# Reading a nanobody interface on TsaE

The starting design was a 113-residue nanobody, modelled against the strands and neighbouring loops of TsaE, a tRNA threonylcarbamoyladenosine biosynthesis protein from Actinomycetota.

Target sequence: MHLEILSESPGMTIELGKNFSKILTGGDIIIFSGELGGGKTTFISGLAGGLGVRENLSSPSFTILNQYQAGKLKLVHIDFYRLDGIDEFDNIGLDDHIYDSSSVICIEWGEKIQEYIKKDYLNICFNYIIEDGDSINKRIITFNSSNSYWDKKLAKLKKVLARVDIKYI

Starting nanobody: QVQLQESGGGLVQPGGSLRLSCAASGTISRYSQMGWYRQAPGKERELVASITGPGITTYAESVEGRFTISRDNVKNTLYLQMNSLKPEDTAMYYCRDFSRLSWGQGTQVTVSS

A model of the two together, with the target as the first chain:
Amino acid sequence: MHLEILSESPGMTIELGKNFSKILTGGDIIIFSGELGGGKTTFISGLAGGLGVRENLSSPSFTILNQYQAGKLKLVHIDFYRLDGIDEFDNIGLDDHIYDSSSVICIEWGEKIQEYIKKDYLNICFNYIIEDGDSINKRIITFNSSNSYWDKKLAKLKKVLARVDIKYI
Amino acid sequence: QVQLQESGGGLVQPGGSLRLSCAASGTISRYSQMGWYRQAPGKERELVASITGPGITTYAESVEGRFTISRDNVKNTLYLQMNSLKPEDTAMYYCRDFSRLSWGQGTQVTVSS
């Protein structure tokens, strides 16, 4: 299943993340793809706010992994931008987080580990718009599922987005 | 400024195969999502297949199991292998880089006995 949204601003990207959080449950894994500065962390901050995280969320490019309490859930934010090889993944205890049923896991640059993940995951792709003028704030954000678990969750997302008048194709 | 040029369309009999290619005039980021769309006369343009930077593929239900999207980031080329073609697959096929809002000219696929 595939959803496509044009986000016209960082504020819209945050709001999209907040609304996406409404369909999340413990054990959910999301892999974020796209160029640096493409809006991945902005979306995840909205998502974190929607789950009830009070802290300011920043990309864990330096720390690799940050954890946030979100009520009964734990938000785990991981950034693989600077990591190479599977051995580094073992050092951060990735399996403990991936298989924790109380955790929602957001992974930036997760293509490096997609073969390591044996659970169903969603890919959210951020496409920076290359145009003259007002393109600096615009993104095409896509939700890409290759499994029935996330197909069902994306069907719920369509209903959430329709209620807040966020257009999708 | 990147331009996309579709090729490989043509006339084919039902059950036949075609391979569409999309060449980029410049570098496409390996992180950019790419896709194939089609438009039949009098119909809206629809997504046929997409492939993300990490290689996650998505297909329209009508083509799943018959079509295969692939990309070569070294050559900056997107492919669509179309097998078991049906008359309903007749359309203009367009390549898309999701980092832009414009469309190319497309390549015509006609499936007719």
């Amino acid at each position: 299943m595939h959803l496509e949204i044009l986000s016209e601003s960082p504020g819209m990207t945050i709001e999209l993340g907040k609304n996406f959080s409404k369909i999340l449950t413990g054990g959910d894994i999301i892999i974020f793809s796209g160029e640096l500065g493409g809006g991945k962390t902005t979306f995840i901050s909205g998502l974190a706010g929607g789950l009830g995280v009070r802290e300011n969320l920043s990309s864990p490019s330096f720390t690799i992994l940050n954890q946030y309490q979100a009520g009964k859930l734990k938000l785990v934010h991981i950034d693989f931008y600077r990591l190479d090889g599977i051995d580094e993944f073992d050092n951060i205890g990735l399996d403990d987080h991936i298989y924790d049923s109380s955790s929602v896991i957001c992974i930036e640059w997760g293509e490096k580990i997609q073969e390591y993940i044996k659970k169903d995951y969603l890919n959210i792709c951020f496409n920076y718009i290359i145009e003259d003028g007002d393109s600096i704030n615009k993104r095409i954000i896509t939700f890409n599922s290759s499994n029935s678990y996330w197909d069902k969750k994306l069907a719920k997302l369509k209903k959430v987005l329709a209620r807040v008048d966020i257009k999708y194709i | 400024q990147v331009q996309l040029q579709e090729s490989g369309g043509g006339l084919v009999q039902p059950g036949g195969s075609l391979r569409l290619s999309c060449a980029a005039s410049g570098t496409i980021s390996r992180y950019s999502q790419m896709g194939w769309y089609r438009q039949a006369p009098g119909k809206e343009r629809e997504l046929v297949a997409s492939i993300t930077g990490p290689g996650i593929t998505t297909y329209a239900e009508s083509v799943e199991g018959r079509f295969t999207i692939s990309r070569d980031n070294v050559k900056n080329t997107l492919y669509l292998q179309m097998n078991s073609l049906k008359p309903e697959d007749t359309a203009m096929y367009y390549c898309r880089d999701f980092s832009r809002l414009s469309w190319g000219q497309g390549t015509q696929v006609t499936v007719s006995s």

Residues are numbered sequentially along each chain, without an antibody numbering scheme. All structures and binding effects here came from computer predictions, and none was measured.

In CDR1, the first binding loop, Ser29 and Tyr31 met the target's loops around Glu35 and Trp109, while Gln33 hydrogen-bonded to target strand residues Asn127, Thr142 and Asn144. CDR2 lay near the target's Glu111 and Asn123. In CDR3, Arg96 formed a salt bridge with target Glu4, Phe98 rested on the strands, and Ser99 paired backbone to backbone with target Ile130.

## 1. Positions 32, 98 and 100

The first variant put asparagine in place of Ser32 in CDR1, with tryptophan in place of Phe98 and leucine in place of Arg100 in CDR3. Predicted binding was stronger, and this became the working design.

Trp98 kept phenylalanine's contacts with the target's His2, Glu4, Asn127 and Thr142, added Ile140, and hydrogen-bonded to Glu4, which its ring NH makes possible. Leu100 settled against target Ile130 and Glu131, whereas arginine had only grazed Ile140. Asn32, like serine, hardly reached target Asn127. Hydrogen bonds from the binder's Gln33 side chain to Asn127 and from framework Tyr37 to Glu4 disappeared. Broader packing may have outweighed these losses, but no single swap could be credited.

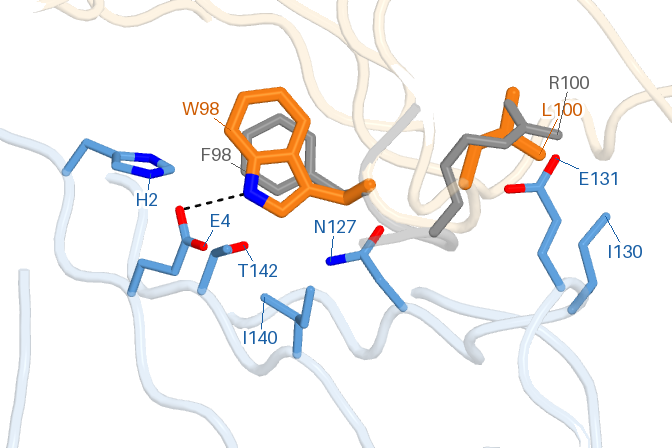
Tryptophan in place of Phe98 and leucine in place of Arg100 near target Glu4, Ile130 and Ile140, with old side chains gray, new ones orange and target residues blue. These views use one predicted model apiece and draw its polar contacts as dashes; the text follows the consensus of the predictions, so the two can differ.

## 2. Position 55

Leucine in place of Gly55 in CDR2 also strengthened predicted binding, and the swap was kept.

Glycine had made no lasting contact, and leucine only brushed the target's helical Glu111 and Gln114. Nearby, the binder's Thr52 gained packing against target Cys125, while Pro54 lost its contact with Glu111. Replacing flexible glycine may have reseated the loop, since leucine's own contacts explained little.

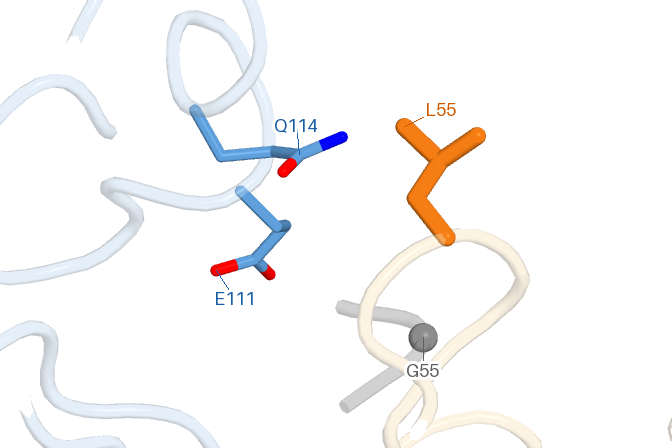
Leucine in place of Gly55, with target Glu111 and Gln114.

## 3. Positions 52 and 54

With valine in place of Thr52 and glutamate in place of Pro54, both in CDR2, predicted binding was stronger. Both swaps entered the working design.

Valine resembles threonine in shape but lacks the hydroxyl, so it gave up a hydrogen bond to target Asn123 while staying against Cys125, a suitably nonpolar partner. Neither residue at position 54 touched the target consistently. The contacts left this gain unexplained.

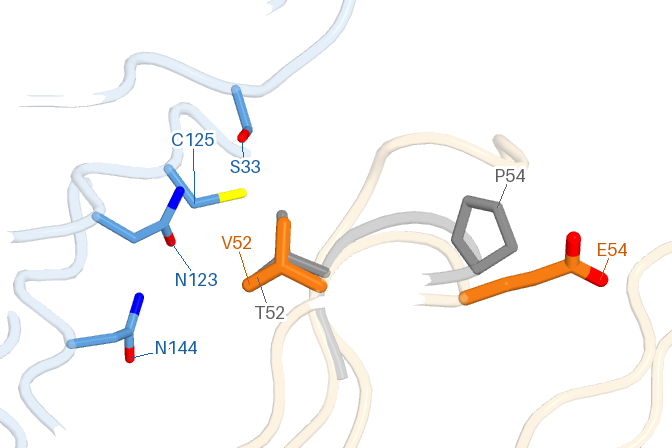
Valine in place of Thr52 and glutamate in place of Pro54, near target Ser33, Asn123 and Cys125.

## 4. Positions 31 and 99

Leucine in place of Tyr31, together with threonine in place of Ser99, made predicted binding far weaker. Neither was kept.

Tyrosine had covered the target's Gly34, Glu35 and Trp109, but leucine reached only Trp109. Thr99 preserved the backbone bond to target Ile130 and added packing on Asn127 and Tyr128. Losing the flat ring was the more visible cost, although the swaps were not separated.

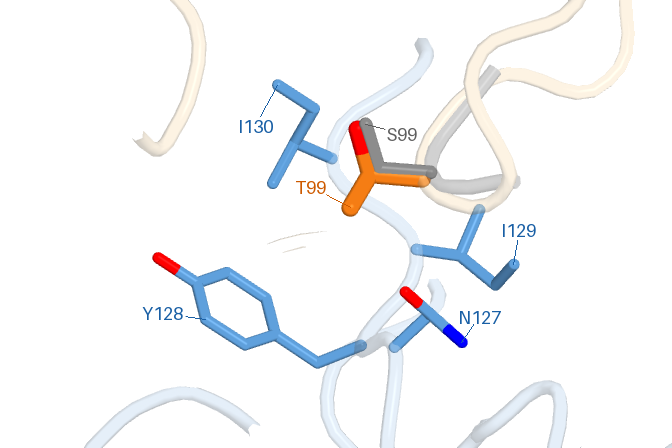
Threonine in place of Ser99 beside target residues Asn127 to Ile130.

## 5. Positions 55, 96 and 100

This variant carried asparagine in place of Leu55, tyrosine in place of Arg96 and tryptophan in place of Leu100. Predicted binding was much weaker, and the working design stood.

No reliable placement emerged, so the new contacts were unknown. Tyrosine could not reproduce arginine's charge pairing with target Glu4, but the other swaps also removed leucines, one lying on target Ile130.

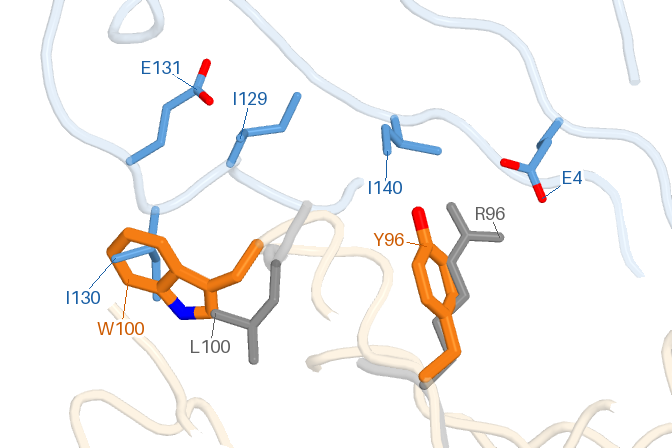
Tyrosine in place of Arg96 and tryptophan in place of Leu100, overlaid on the earlier pose near target Glu4 and Ile130.

## 6. Positions 57, 99 and 100

Isoleucine in place of Thr57 in CDR2, asparagine in place of Ser99 and tyrosine in place of Leu100 weakened predicted binding sharply and were set aside.

Locally, each gained something. Ile57 made a backbone hydrogen bond to target Ser146, Asn99 bonded to the backbone of target Tyr128, and Tyr100 touched target Glu131 as well as Ile130. Elsewhere, the binder's Ser29, Tyr31 and Leu101 lost packing on Glu35, Gly34 and Glu131, respectively. The new contacts may have come at the expense of the overall fit.

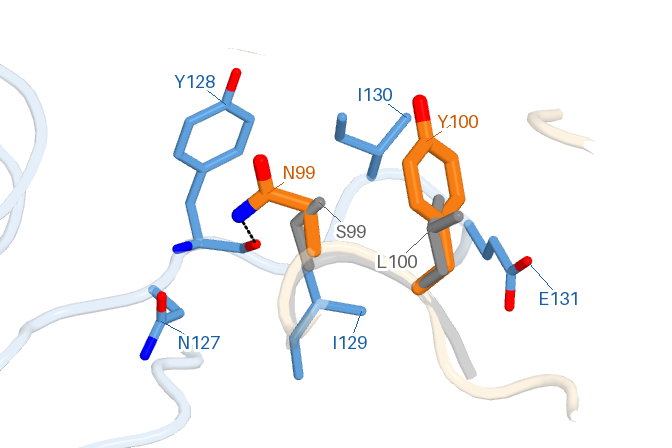
Asparagine in place of Ser99 and tyrosine in place of Leu100, with target Tyr128, Ile130 and Glu131.

## 7. Position 98

Predicted binding was far weaker with threonine in place of Trp98, so tryptophan stayed.

Threonine touched and hydrogen-bonded to target Asn127 alone, giving up His2, Ile140, Thr142 and the bond to Glu4. This single swap suggested that the site needed a side chain broad enough to span neighbouring strands.

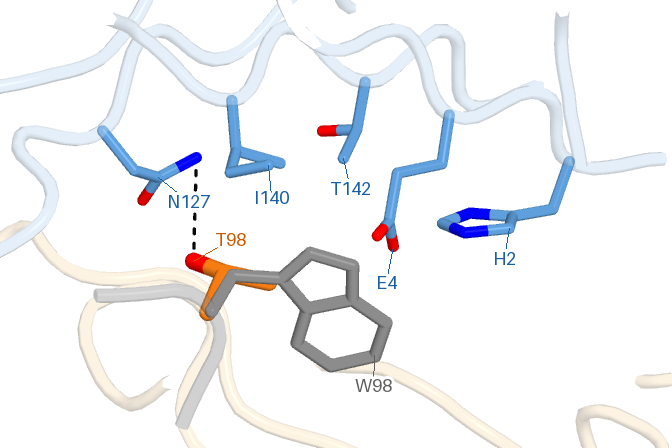
Threonine in place of Trp98, facing target His2, Glu4, Asn127, Ile140 and Thr142.

## 8. Positions 32, 33 and 98

Serine in place of Asn32, glutamate in place of Gln33 and phenylalanine in place of Trp98 gave much weaker predicted binding and were dropped.

The model could not place this variant with confidence. Two swaps merely restored starting residues, which cast suspicion on Glu33 without proving it responsible. Glutamine had hydrogen-bonded to target Thr142 and Asn144, and glutamate would lack its donor group while adding a charge.

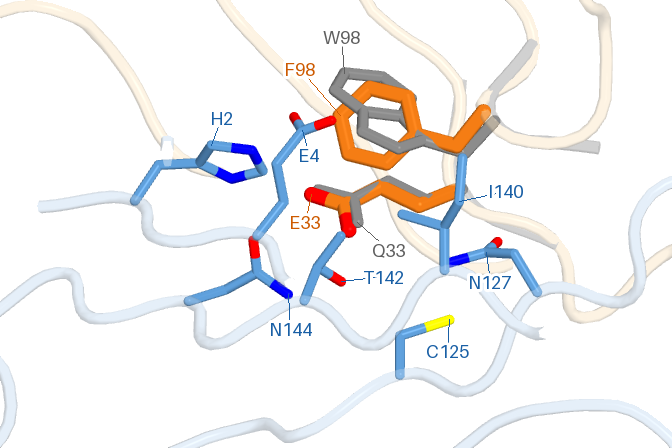
Glutamate in place of Gln33 and phenylalanine in place of Trp98, overlaid on the earlier pose near target Asn127, Thr142 and Asn144.

## 9. Positions 57 and 96

Next came valine in place of Thr57 and phenylalanine in place of Arg96. Predicted binding was far weaker, leaving the working design unchanged.

The binding position was again uncertain. Thr57 had only skimmed target Ser146, so losing the salt bridge to target Glu4 seemed the likelier cause.

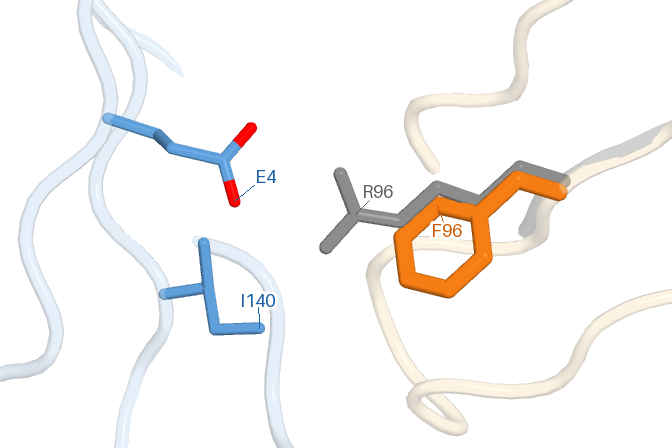
Phenylalanine in place of Arg96, overlaid on the earlier pose beside target Glu4 and Ile140.

## 10. Position 31

Phenylalanine in place of Tyr31 left predicted binding about the same, and the working design retained tyrosine.

Both rings lay against the target's Gly34, Glu35 and Trp109. The hydroxyl thus appeared dispensable, with the aromatic surface doing the work.

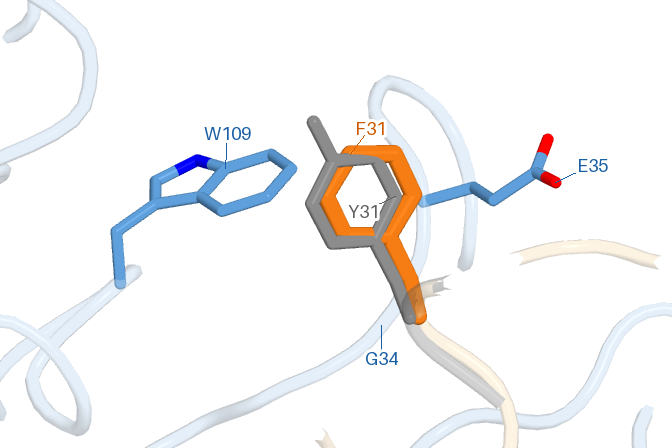
Phenylalanine in place of Tyr31, against target Gly34, Glu35 and Trp109.

## 11. Position 96

On its own, tyrosine in place of Arg96 made predicted binding much weaker and was not adopted.

The model found no dependable arrangement. This isolated one swap from variant 5 and showed that it sufficed for a large loss, plausibly because a neutral ring could not replace the salt bridge to target Glu4.

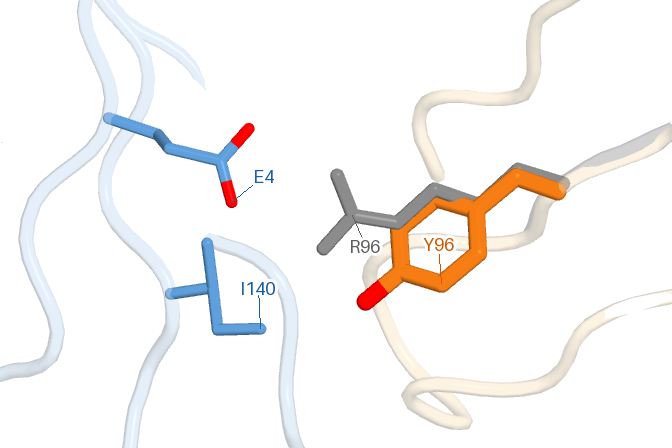
Tyrosine in place of Arg96, overlaid on the earlier pose near target Glu4 and Ile140.

## 12. Positions 31, 56 and 99

Asparagine in place of Tyr31, arginine in place of Ile56 and isoleucine in place of Ser99 weakened predicted binding greatly. None was carried forward.

With the placement unresolved, only the old contacts offered clues. The swaps removed the ring on target Trp109, put a long charged chain where CDR2's Ile56 had rested on target Glu111 and Asn123, and added bulk beside the backbone pairing with target Ile130. Any could have contributed.

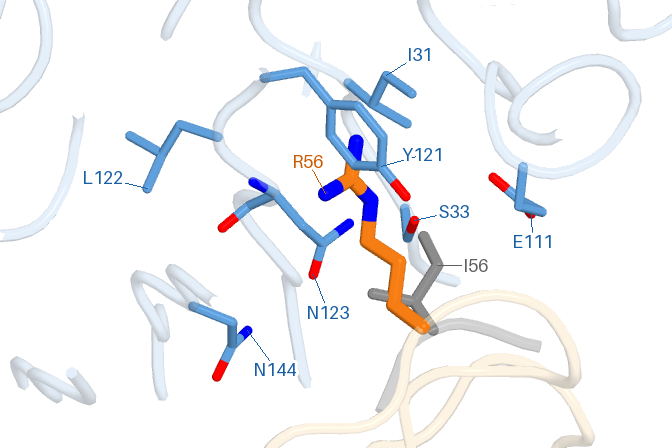
Arginine in place of Ile56, overlaid on the earlier pose near target Glu111, Tyr121 and Asn123.

## 13. Positions 50 and 96

For arginine in place of Ser50 in CDR2 plus lysine in place of Arg96, predicted binding was far weaker, and both swaps were discarded.

No trustworthy pose was obtained. Lysine kept the positive charge but lacked arginine's reach and forked tip for engaging target Glu4. Alternatively, Arg50 may have crowded the spot where serine had lightly touched target Asn144, so lysine alone could not be judged.

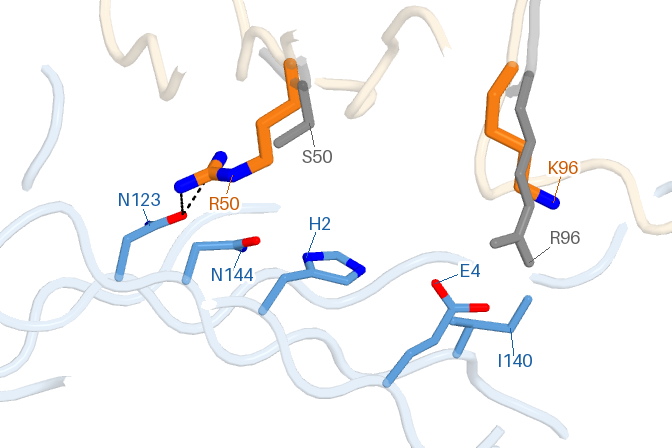
Arginine in place of Ser50 and lysine in place of Arg96, with target Glu4 and Asn144.

## 14. Position 101

Histidine in place of Leu101 in CDR3 gave weaker predicted binding, so leucine remained.

Histidine kept the packing on target Ile129 and Glu131, added a backbone hydrogen bond to Glu131, and bonded to Asp132. The binder's Leu55 also gained contact with target Gln114. These additions did not explain the decline; perhaps nonpolar leucine suited Ile129 better, and the new bonds merely replaced bonds to water.

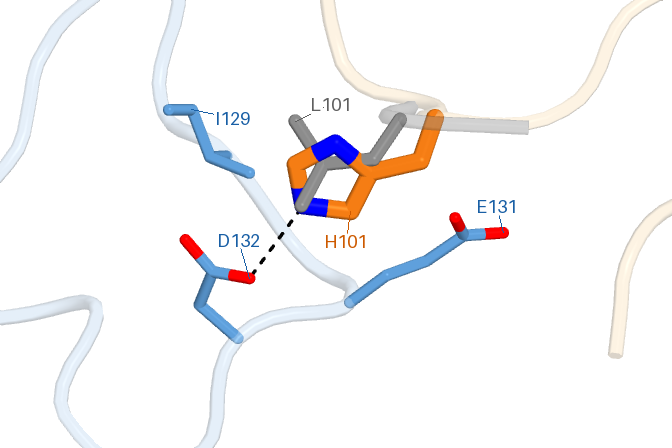
Histidine in place of Leu101, beside target Ile129, Glu131 and Asp132.

## 15. Positions 29 and 33

Tyrosine in place of both Ser29 and Gln33 left predicted binding much weaker, and the variant was passed over.

Its position on the target could not be settled. Serine had hydrogen-bonded to target Glu35, and glutamine to Thr142 and Asn144. Bulky rings may not have fitted these polar sites, though the two effects could not be told apart.

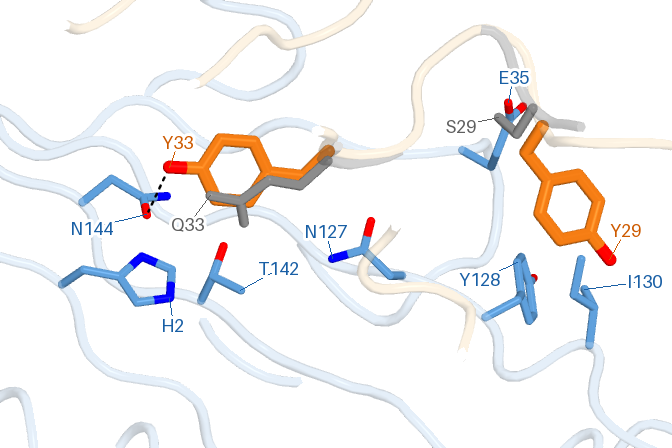
Tyrosine in place of Ser29 and Gln33, overlaid on the earlier pose near target Glu35, Thr142 and Asn144.

## What the predictions favor

The best design was variant 3, carrying Asn32, Val52, Glu54, Leu55, Trp98 and Leu100. Its interface was modelled with confidence, and its predicted binding was far stronger than the starting design's.

Final nanobody: QVQLQESGGGLVQPGGSLRLSCAASGTISRYNQMGWYRQAPGKERELVASIVGELITTYAESVEGRFTISRDNVKNTLYLQMNSLKPEDTAMYYCRDWSLLSWGQGTQVTVSS

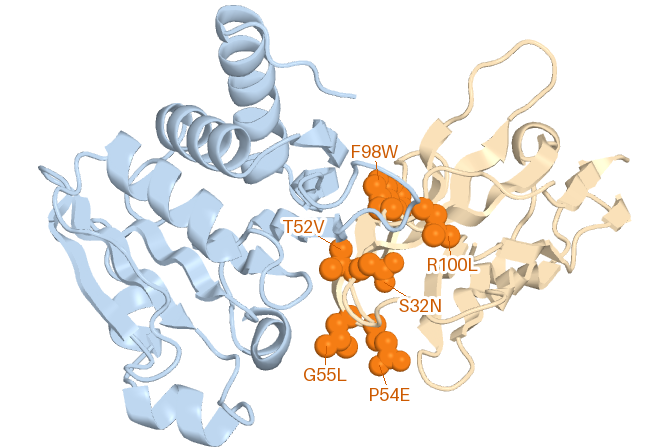
The final complex, with the target pale blue, the binder pale orange and side chains differing from the start as orange spheres.

The predictions most clearly favored arginine at binder position 96, paired with target Glu4, and a broad aromatic residue at 98, with tryptophan spanning His2, Asn127, Ile140 and Thr142. Position 31 accepted tyrosine or phenylalanine against target Gly34, Glu35 and Trp109. Single swaps also favored leucine over glycine at 55 and over histidine at 101.

Evidence from combined swaps was less direct. It supported keeping the binder's polar Ser29 at Glu35, Gln33 at Thr142 and Asn144, and small Ser99 along the Ile130 backbone, with nonpolar Val52 on Cys125, Ile56 by Asn123 and Leu100 on Ile130.

The predictions argued against an aromatic residue at 96, a small one at 98 and, less firmly, a nonaromatic one at 31. They also discouraged counting on extra hydrogen bonds, since several variants gained them while predicted binding weakened.